Minibinder mutants against the peptide methionine sulfoxide reductase MsrA of Methanococcoides burtonii

The site on this enzyme is mostly aromatic and greasy, but it is not uniformly so. Tryptophan, tyrosine and phenylalanine side chains lie close to lysines, an arginine and aspartates, with a few small polar residues at one end. A binder has to cover the flat, oily surfaces with side chains of the right size, and it also has to avoid leaving charges unpaired or placing like charges together. The target is MsrA, which reduces oxidised methionine back to methionine.

Target sequence: MERATFAAGCFWGVEAAFSKVEGVISTKVGYTGGTLKDPTYKDVSTGSTGHAESIDIIFDESVITYGELLEVLWNTHDPTTKDSQGPDHGSQYRSAIFYHDDAQREAALRSREQLERSGKYDSTIKTEIVKASEFSPAEDYHQKYFQKLQFKR

The starting binder is a minibinder of 91 residues, built from helices.

Starting design: PRWQRLIHNQHKHITRAAIKLDSEEADKMMEELEKMLAELFIILFEKAESEEEAEEFLESLNEKLEEAEKNESLDEMKEIIEEAREYLESQ

Computed backbone of the complex, before any changes:
């Protein structure tokens, strides 16, 4: 089992996307990348804490590779905007990869470079690649938010 | 999907109002309201016959919460959410 940490805008949608992926064992949404300890959703929502809305992933590397998780990441959001994701503005909605070791750092750099060379986007990729720091879990009602919502047939 | 964005917008109306009010009481009310919304949406999705029906409900709710945000009134938001729940439970 290995750990991956990403930010790609509103973490409800991000968790819904990753939870469907074979080899993802668990997900937890929360806050990381800033300095405020024990942040609340309100604190982060000010946009002034430096924290990003993020997903913490435990995955089975025998089923899915970190590189394959990065491909999922690129397909879940628009990585070309700074401090925003679509209609959501603020540093908490930024695109970021929080690497846990040198192998993840190198894989993230290669994956971002490949995305830039692919021509998929007309603008440069703004995704930050930084060392992982303390991850603060979000409040319980945020966990698996969209997964709890199912239409009755 | 559009209903995901609509749901997220409704939480943002509450959060922005609480930030403007900037008090311990507003913080507690915000957390209560966000839990009430989460419960409301579970009920909505259990009762709605289609994605379109749910989105119509969410659009109406969003308009009401947006107006309450302009009034900086978490009490109005609470009333709106309670009335919406009563409506759904009566269906």
């Amino acid at each position: 089992m290995e750990r991956a940490t990403f930010a790609a805008g509103c973490f409800w949608g991000v968790e819904a996307a990753f939870s469907k992926v074979e080899g993802v064992i668990s997900t937890k949404v929360g806050y990381t990348g800033g300095t405020l300890k024990d942040p609340t959703y309100k604190d982060v929502s000010t946009g002034s804490t430096g924290h990003a809305e993020s997903i913490d992933i435990i995955f089975d590397e025998s089923v899915i590779t970190y590189g394959e998780l990065l491909e999922v990441l690129w397909n879940t959001h628009d990585p070309t905007t700074k401090d925003s994701q679509g209609p959501d503005h603020g540093s908490q909605y930024r695109s970021a990869i929080f690497y846990h070791d040198d192998a993840q750092r190198e894989a993230a750099l290669r994956s971002r470079e490949q995305l830039e060379r692919s021509g998929k986007y007309d603008s440069t990729i703004k995704t930050e690649i930084v060392k992982a720091s303390e991850f603060s879990p979000a409040e319980d009602y945020h966990q698996k938010y969209f997964q709890k919502l199912q239409f009755k047939r | 999907p559009r209903w995901q964005r609509l749901i997220h917008n409704q939480h943002k109306h509450i959060t922005r109002a609480a930030i403007k009010l900037d008090s311990e009481e507003a913080d507690k009310m915000m957390e209560e309201l966000e839990k009430m919304l989460a419960e409301l949406f579970i009920i909505l999705f259990e009762k709605a016959e289609s994605e379109e029906e749910a989105e119509e409900f969410l659009e109406s709710l969003n308009e009401k919460l947006e107006e309450a945000e302009k009034n900086e009134s978490l009490d109005e938001m609470k009333e709106i959410i309670e009335e919406a729940r009563e409506y759904l439970e009566s269906q």

Everything below, the complexes as well as the verdicts on binding, was computed from predicted structures; nothing was measured at the bench.

In the starting model, helix 1 of the binder ran across much of the site. Its W3 and Q4 covered the target's F146, and W3 also reached L149. Its H8 sat among C10, W12 and Y93, H11 lay on W12, and K12 formed a salt bridge with D88. Further along, I19 met K42, S45 and T46. Helix 2 of the binder placed E34 against Y141, A38 against Y145, and F45 against L149, Q150 and F151. From helix 3, E51 and A54 touched F151. Each mutant below was built on the baseline, meaning the best design up to that point.

The H8F/K12Q/A18F mutant was predicted to bind more tightly than the starting design, and it became the baseline. F8 kept the contacts of H8 with the target's C10, W12 and Y93 and added D88. Q12 gave up the salt bridge to D88 but hydrogen-bonded to Y41 and Y93, while the backbone at F18 and L21 hydrogen-bonded to K42. A plausible reason is that phenylalanine suits the aromatic surroundings of position 8, though the three mutations were not separated.

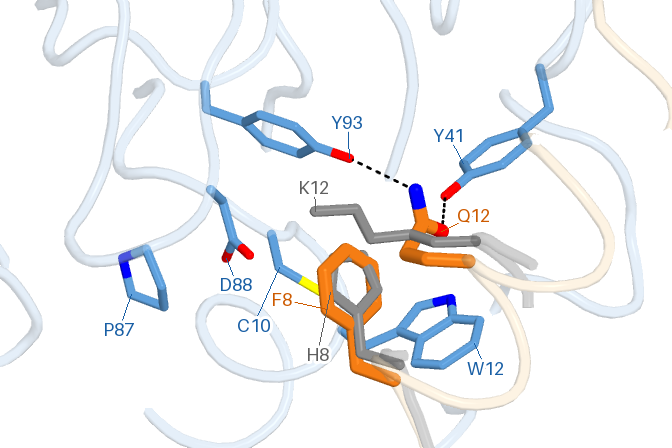
Mutations H8F and K12Q near the target's C10, W12, Y41, P87, D88 and Y93, with the old side chains in gray, the new ones in orange and the target's residues in blue. The close-ups each come from a single predicted structure, whose polar contacts are dashed; the text goes by what most predictions agree on, which may be fewer bonds.

The H11T/I19W/E51Y mutant was predicted to bind far more weakly, so the baseline stayed as it was. In the baseline, H11 lay against the target's W12 and Y41, I19 against S45 and T46, and E51 against F151. The model of the mutant was too uncertain to show what replaced those contacts. Threonine is much smaller than histidine and may have left the aromatic residues poorly covered, but any of the three mutations could have done the damage.

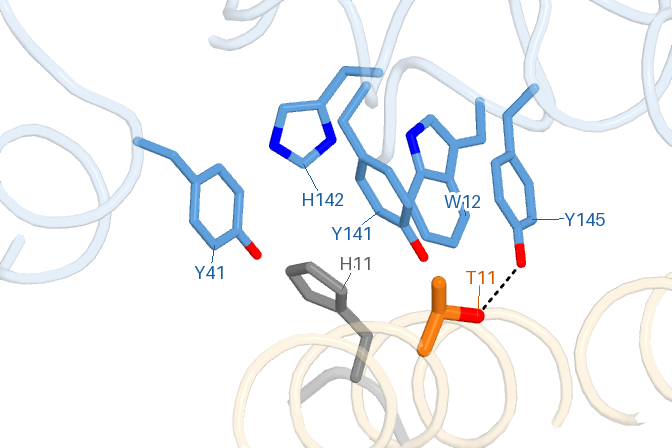
Mutation H11T beside the target's W12, Y41, Y141, H142 and Y145.

With F8L/I19Q, predicted binding was again far weaker, and the mutant was not carried forward. L8 still touched the target's W12 but lost C10, D88 and Y93, and Q19 only grazed S45 where I19 had covered both S45 and T46. The binder's D27 also came close to D43, a like charge. The loss probably reflects poorer filling by the smaller, non-aromatic leucine, the polar glutamine, or both.

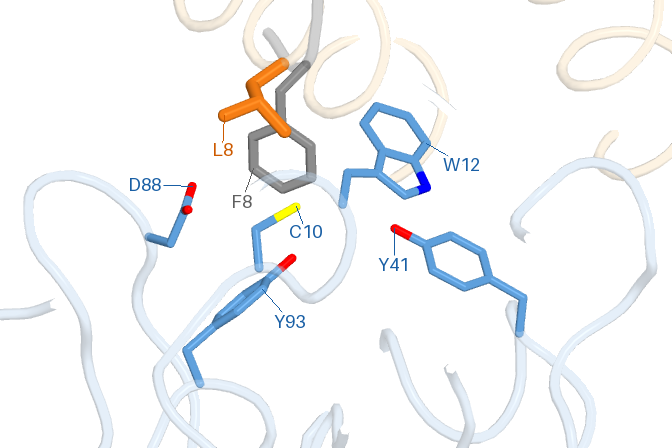
Mutation F8L beside the target's C10, W12, Y41, D88 and Y93.

The M30R/A38L mutant was predicted to bind more tightly and became the new baseline. On helix 2, A38 had only grazed the target's Y145, whereas L38 covered both Y141 and Y145. M30 had rested on K42, and R30 made no lasting contact with the target. The larger greasy side chain at 38 is the likelier source of the gain, since the contacts give no reason to credit R30, but the pair was not split.

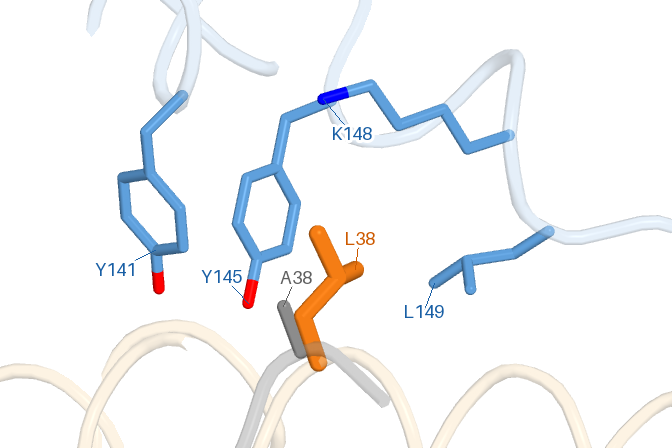
Mutation A38L beside the target's Y141, Y145, K148 and L149.

The H11M/F45D mutant was predicted to bind far more weakly and was dropped. In the baseline, H11 touched the target's W12, Y41 and Y141 and hydrogen-bonded to Y141, while F45 covered L149, Q150 and F151. No dependable model of the mutant emerged, so its own contacts cannot be described. An aspartate in place of F45 would put a charge against a largely greasy patch, which may explain part of the loss; methionine also cannot replace the hydrogen bond of H11.

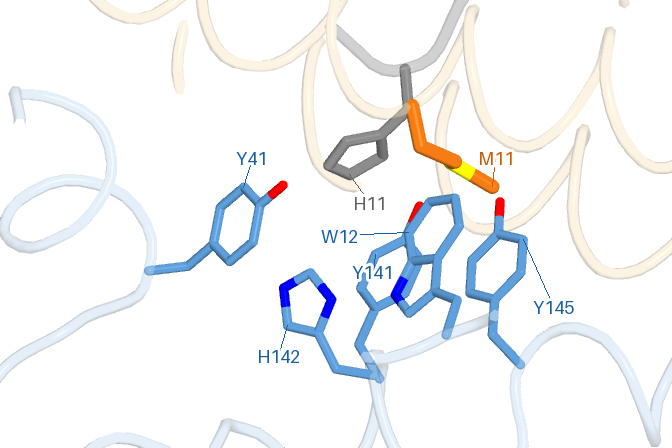
Mutation H11M, laid onto the pose of the earlier design, near the target's W12, Y41, Y141, H142 and Y145.

The mutant I14A/S23T/A54I was predicted to bind more weakly, and the baseline was kept. Neither position 14 nor position 23 touched the target before or after. On helix 3, I54 stayed on the target's F151, as A54 had. Elsewhere, H11 lost its hydrogen bond to Y141 and I19 its contact with T46. The bulkier I54 may have shifted the binder slightly, but the contacts do not settle which mutation was responsible.

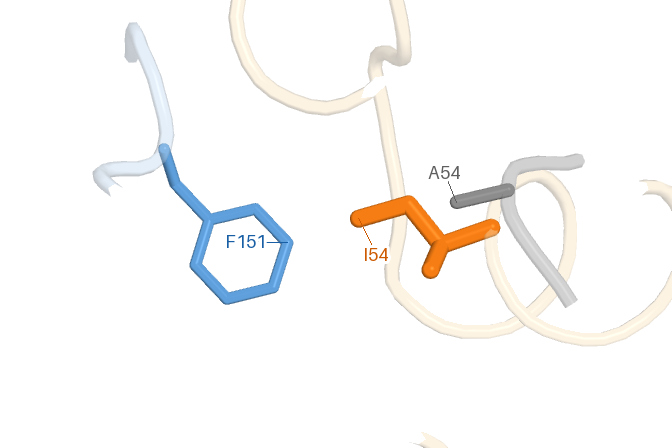
Mutation A54I beside the target's F151.

For R5K/H11K/L21E, the prediction was far weaker binding, and the baseline did not change. R5 had rested on the target's P87 and paired with D88; K5 did neither. K11 kept W12 and Y41 and hydrogen-bonded to H142, but lost Y141. The backbone at E21 still hydrogen-bonded to K42, while the one at F18 no longer did. Losing the charge pairing with D88 is a likely contributor, although its share cannot be separated from that of the other mutations.

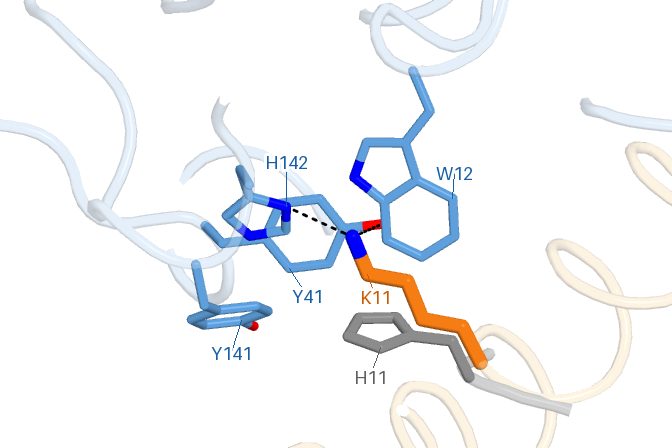
Mutation H11K beside the target's W12, Y41, Y141 and H142.

The M36Q/I43L mutant was predicted to bind about as well as the baseline, which was left unchanged. Both positions are on helix 2, and neither side chain made lasting contact with the target before or after the mutation. That distance from the interface probably explains why so little changed.

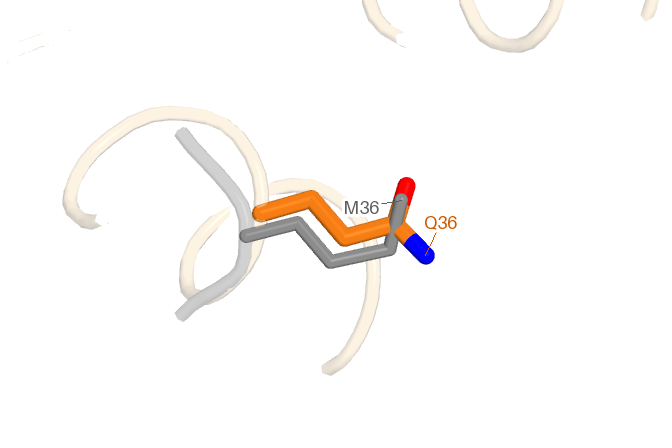
Mutation M36Q, with no target residue close enough to be drawn.

The F8H/T15V/L38A mutant was predicted to bind far more weakly, so it was set aside. H8 kept the target's C10 and W12 and hydrogen-bonded to D88, but lost Y93. V15 rested on Y41, which T15 had only grazed. A38 fell back to a slight touch on Y145 and gave up Y141, and R5 lost both P87 and D88. Shrinking the greasy side chain at 38 probably hurt, and the new hydrogen bond at 8 did not make up for the combined losses.

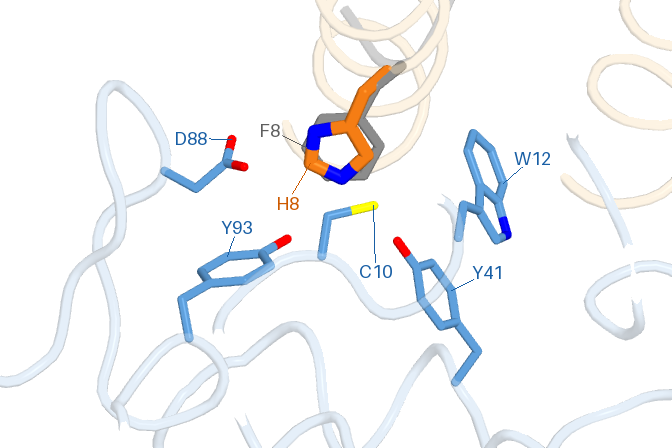
Mutation F8H beside the target's C10, W12, Y41, D88 and Y93.

The E34S/K35E mutant was predicted to bind more weakly and did not replace the baseline. S34 still touched the target's Y141, as E34 had, and E35 now rested there more firmly than K35. Meanwhile I7 lost F146, F8 lost D88, and the backbone hydrogen bond from F18 to K42 disappeared. Serine is smaller and uncharged, which may matter at 34, but the contacts at Y141 alone do not explain the result.

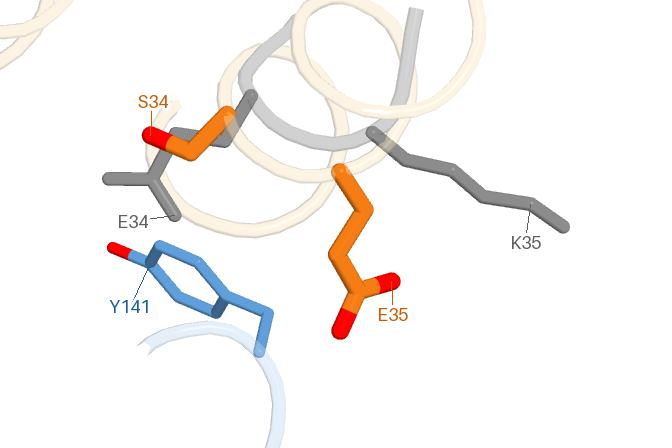
Mutations E34S and K35E beside the target's Y141.

The mutant F18A/E34M was also predicted to bind more weakly, and the baseline stood. A18 made no lasting contact, and the backbone hydrogen bonds to the target's K42 from positions 18 and 21 were both gone. M34 remained against Y141, so the loss there was of the charge of E34 rather than of contact. Either mutation may have contributed.

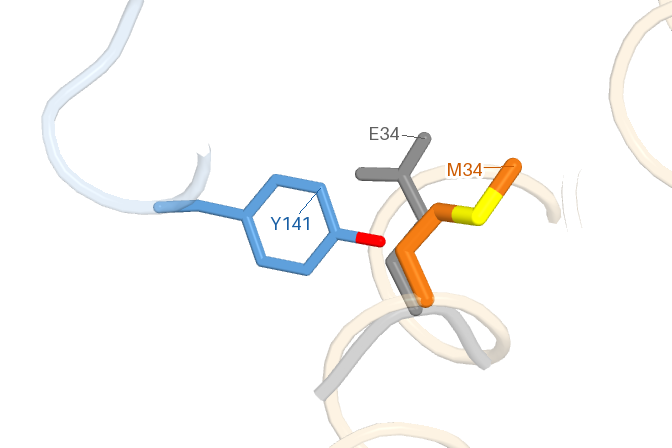
Mutation E34M beside the target's Y141.

The E34L/F45W/E46H mutant was predicted to bind far more weakly and was not kept. Before the change, E34 lay on the target's Y141, F45 covered L149, Q150 and F151, and E46 grazed Q150 and K152. The mutant's model was not reliable enough to read new contacts from. Tryptophan is larger than phenylalanine and may not have fitted at 45, but this remains a guess while three mutations are mixed.

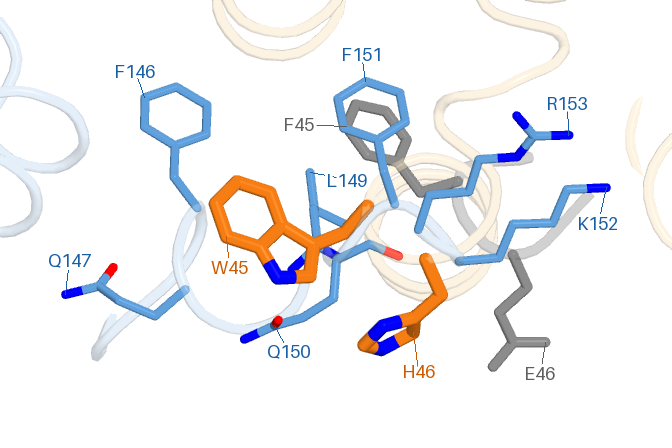
Mutations F45W and E46H, laid onto the pose of the earlier design, near the target's F146, Q147, L149, Q150, F151, K152 and R153.

With E34K/A54Q, predicted binding was far weaker, and the baseline was retained. K34 still rested on the target's Y141, but Q54 left F151 and only brushed R153. L38 lost Y141, I19 lost S45, and the binder's R30 came near K42, a like charge. Swapping a negative for a positive side chain at 34 may have added to the repulsion around K42, though A54Q also cost a contact.

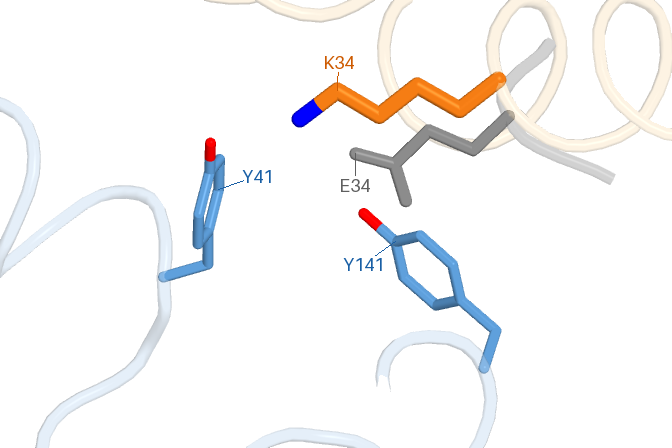
Mutation E34K beside the target's Y41 and Y141.

The R30F/K78E mutant was predicted to bind about equally well, so the baseline was not replaced. F30 gained a contact with the target's Y41 that R30 had lacked, while position 78, on helix 4, stayed clear of the target in both designs. The extra aromatic contact evidently added little in the prediction, and the contacts do not show why.

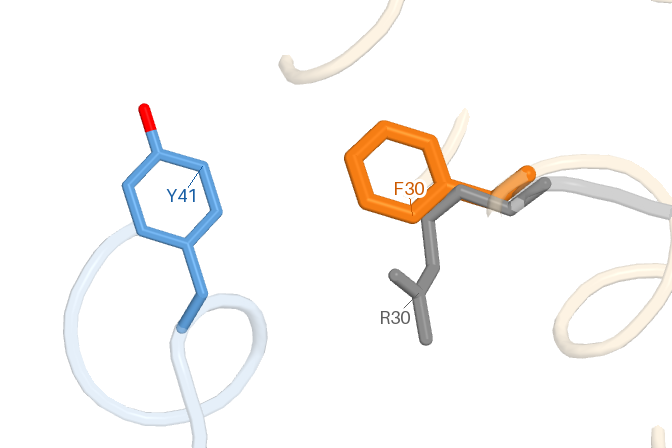
Mutation R30F beside the target's Y41.

The I7F/F18W/E34R mutant was predicted to bind far more weakly, leaving the baseline in place. F7 reached the target's L149 as well as F146, W18 lay on K42, and R34 stayed on Y141. Even so, the backbone hydrogen bonds to K42 disappeared and I19 lost T46. The positive charge at 34 is again a possible cause, but the larger side chains at 7 and 18 cannot be cleared.

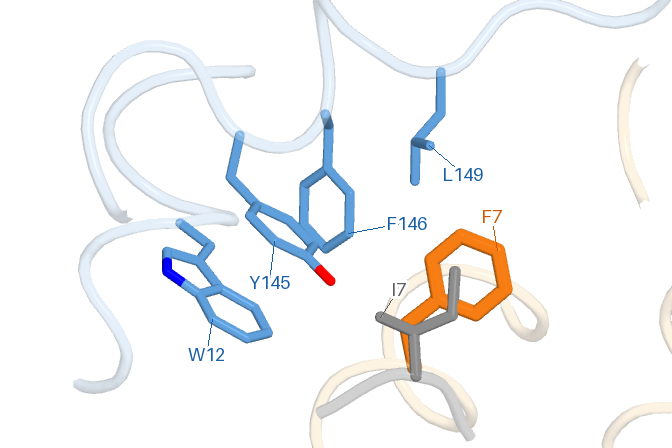
Mutation I7F beside the target's W12, Y145, F146 and L149.

The best design overall was therefore the starting binder with H8F, K12Q, A18F, M30R and A38L, and it was predicted to bind more tightly than the start.

Final design: PRWQRLIFNQHQHITRAFIKLDSEEADKMREELEKMLLELFIILFEKAESEEEAEEFLESLNEKLEEAEKNESLDEMKEIIEEAREYLESQ

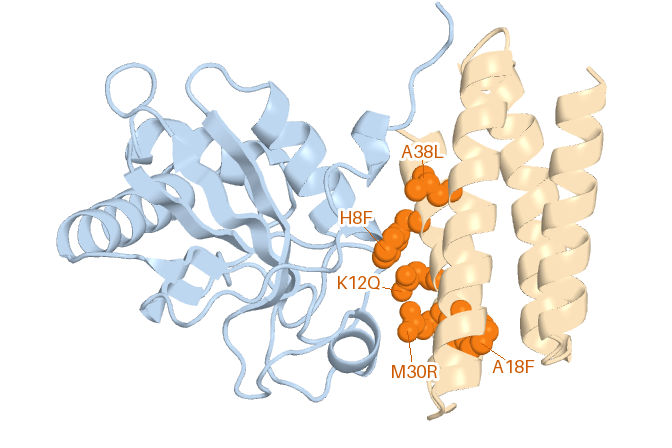
The whole final complex, with the target in pale blue, the binder in pale orange and the side chains that differ from the start shown as orange spheres.

Taken together, the predictions favor a binder that meets this target's aromatic surface with well-sized greasy side chains and keeps a few polar ones in place. At position 8, phenylalanine beside C10, W12, D88 and Y93 looks best; leucine and histidine both appeared in weaker mutants. Position 38 favors leucine against Y141 and Y145 over alanine. Position 45 favors phenylalanine over L149, Q150 and F151, with aspartate and tryptophan best avoided. Histidine at 11, among W12, Y41 and Y141, was never replaced without a large predicted loss, whether by threonine, methionine or lysine, though always alongside other mutations. The same caution applies to I19 near S45 and T46, and to R5, whose charge pairs with D88. At 34, glutamate against Y141 is the safest choice: serine, methionine, leucine, lysine and arginine all came with weaker predicted binding, and the positive ones with large losses. Small alanine at 54 looks preferable to isoleucine or glutamine against F151. Phenylalanine at 18 looks better than alanine or tryptophan, although its recorded hydrogen bond to K42 comes from the backbone. Positions 30, 36, 43 and 78 seem to matter less, so changes there are less likely to help than care over the positions that touch the aromatic surface.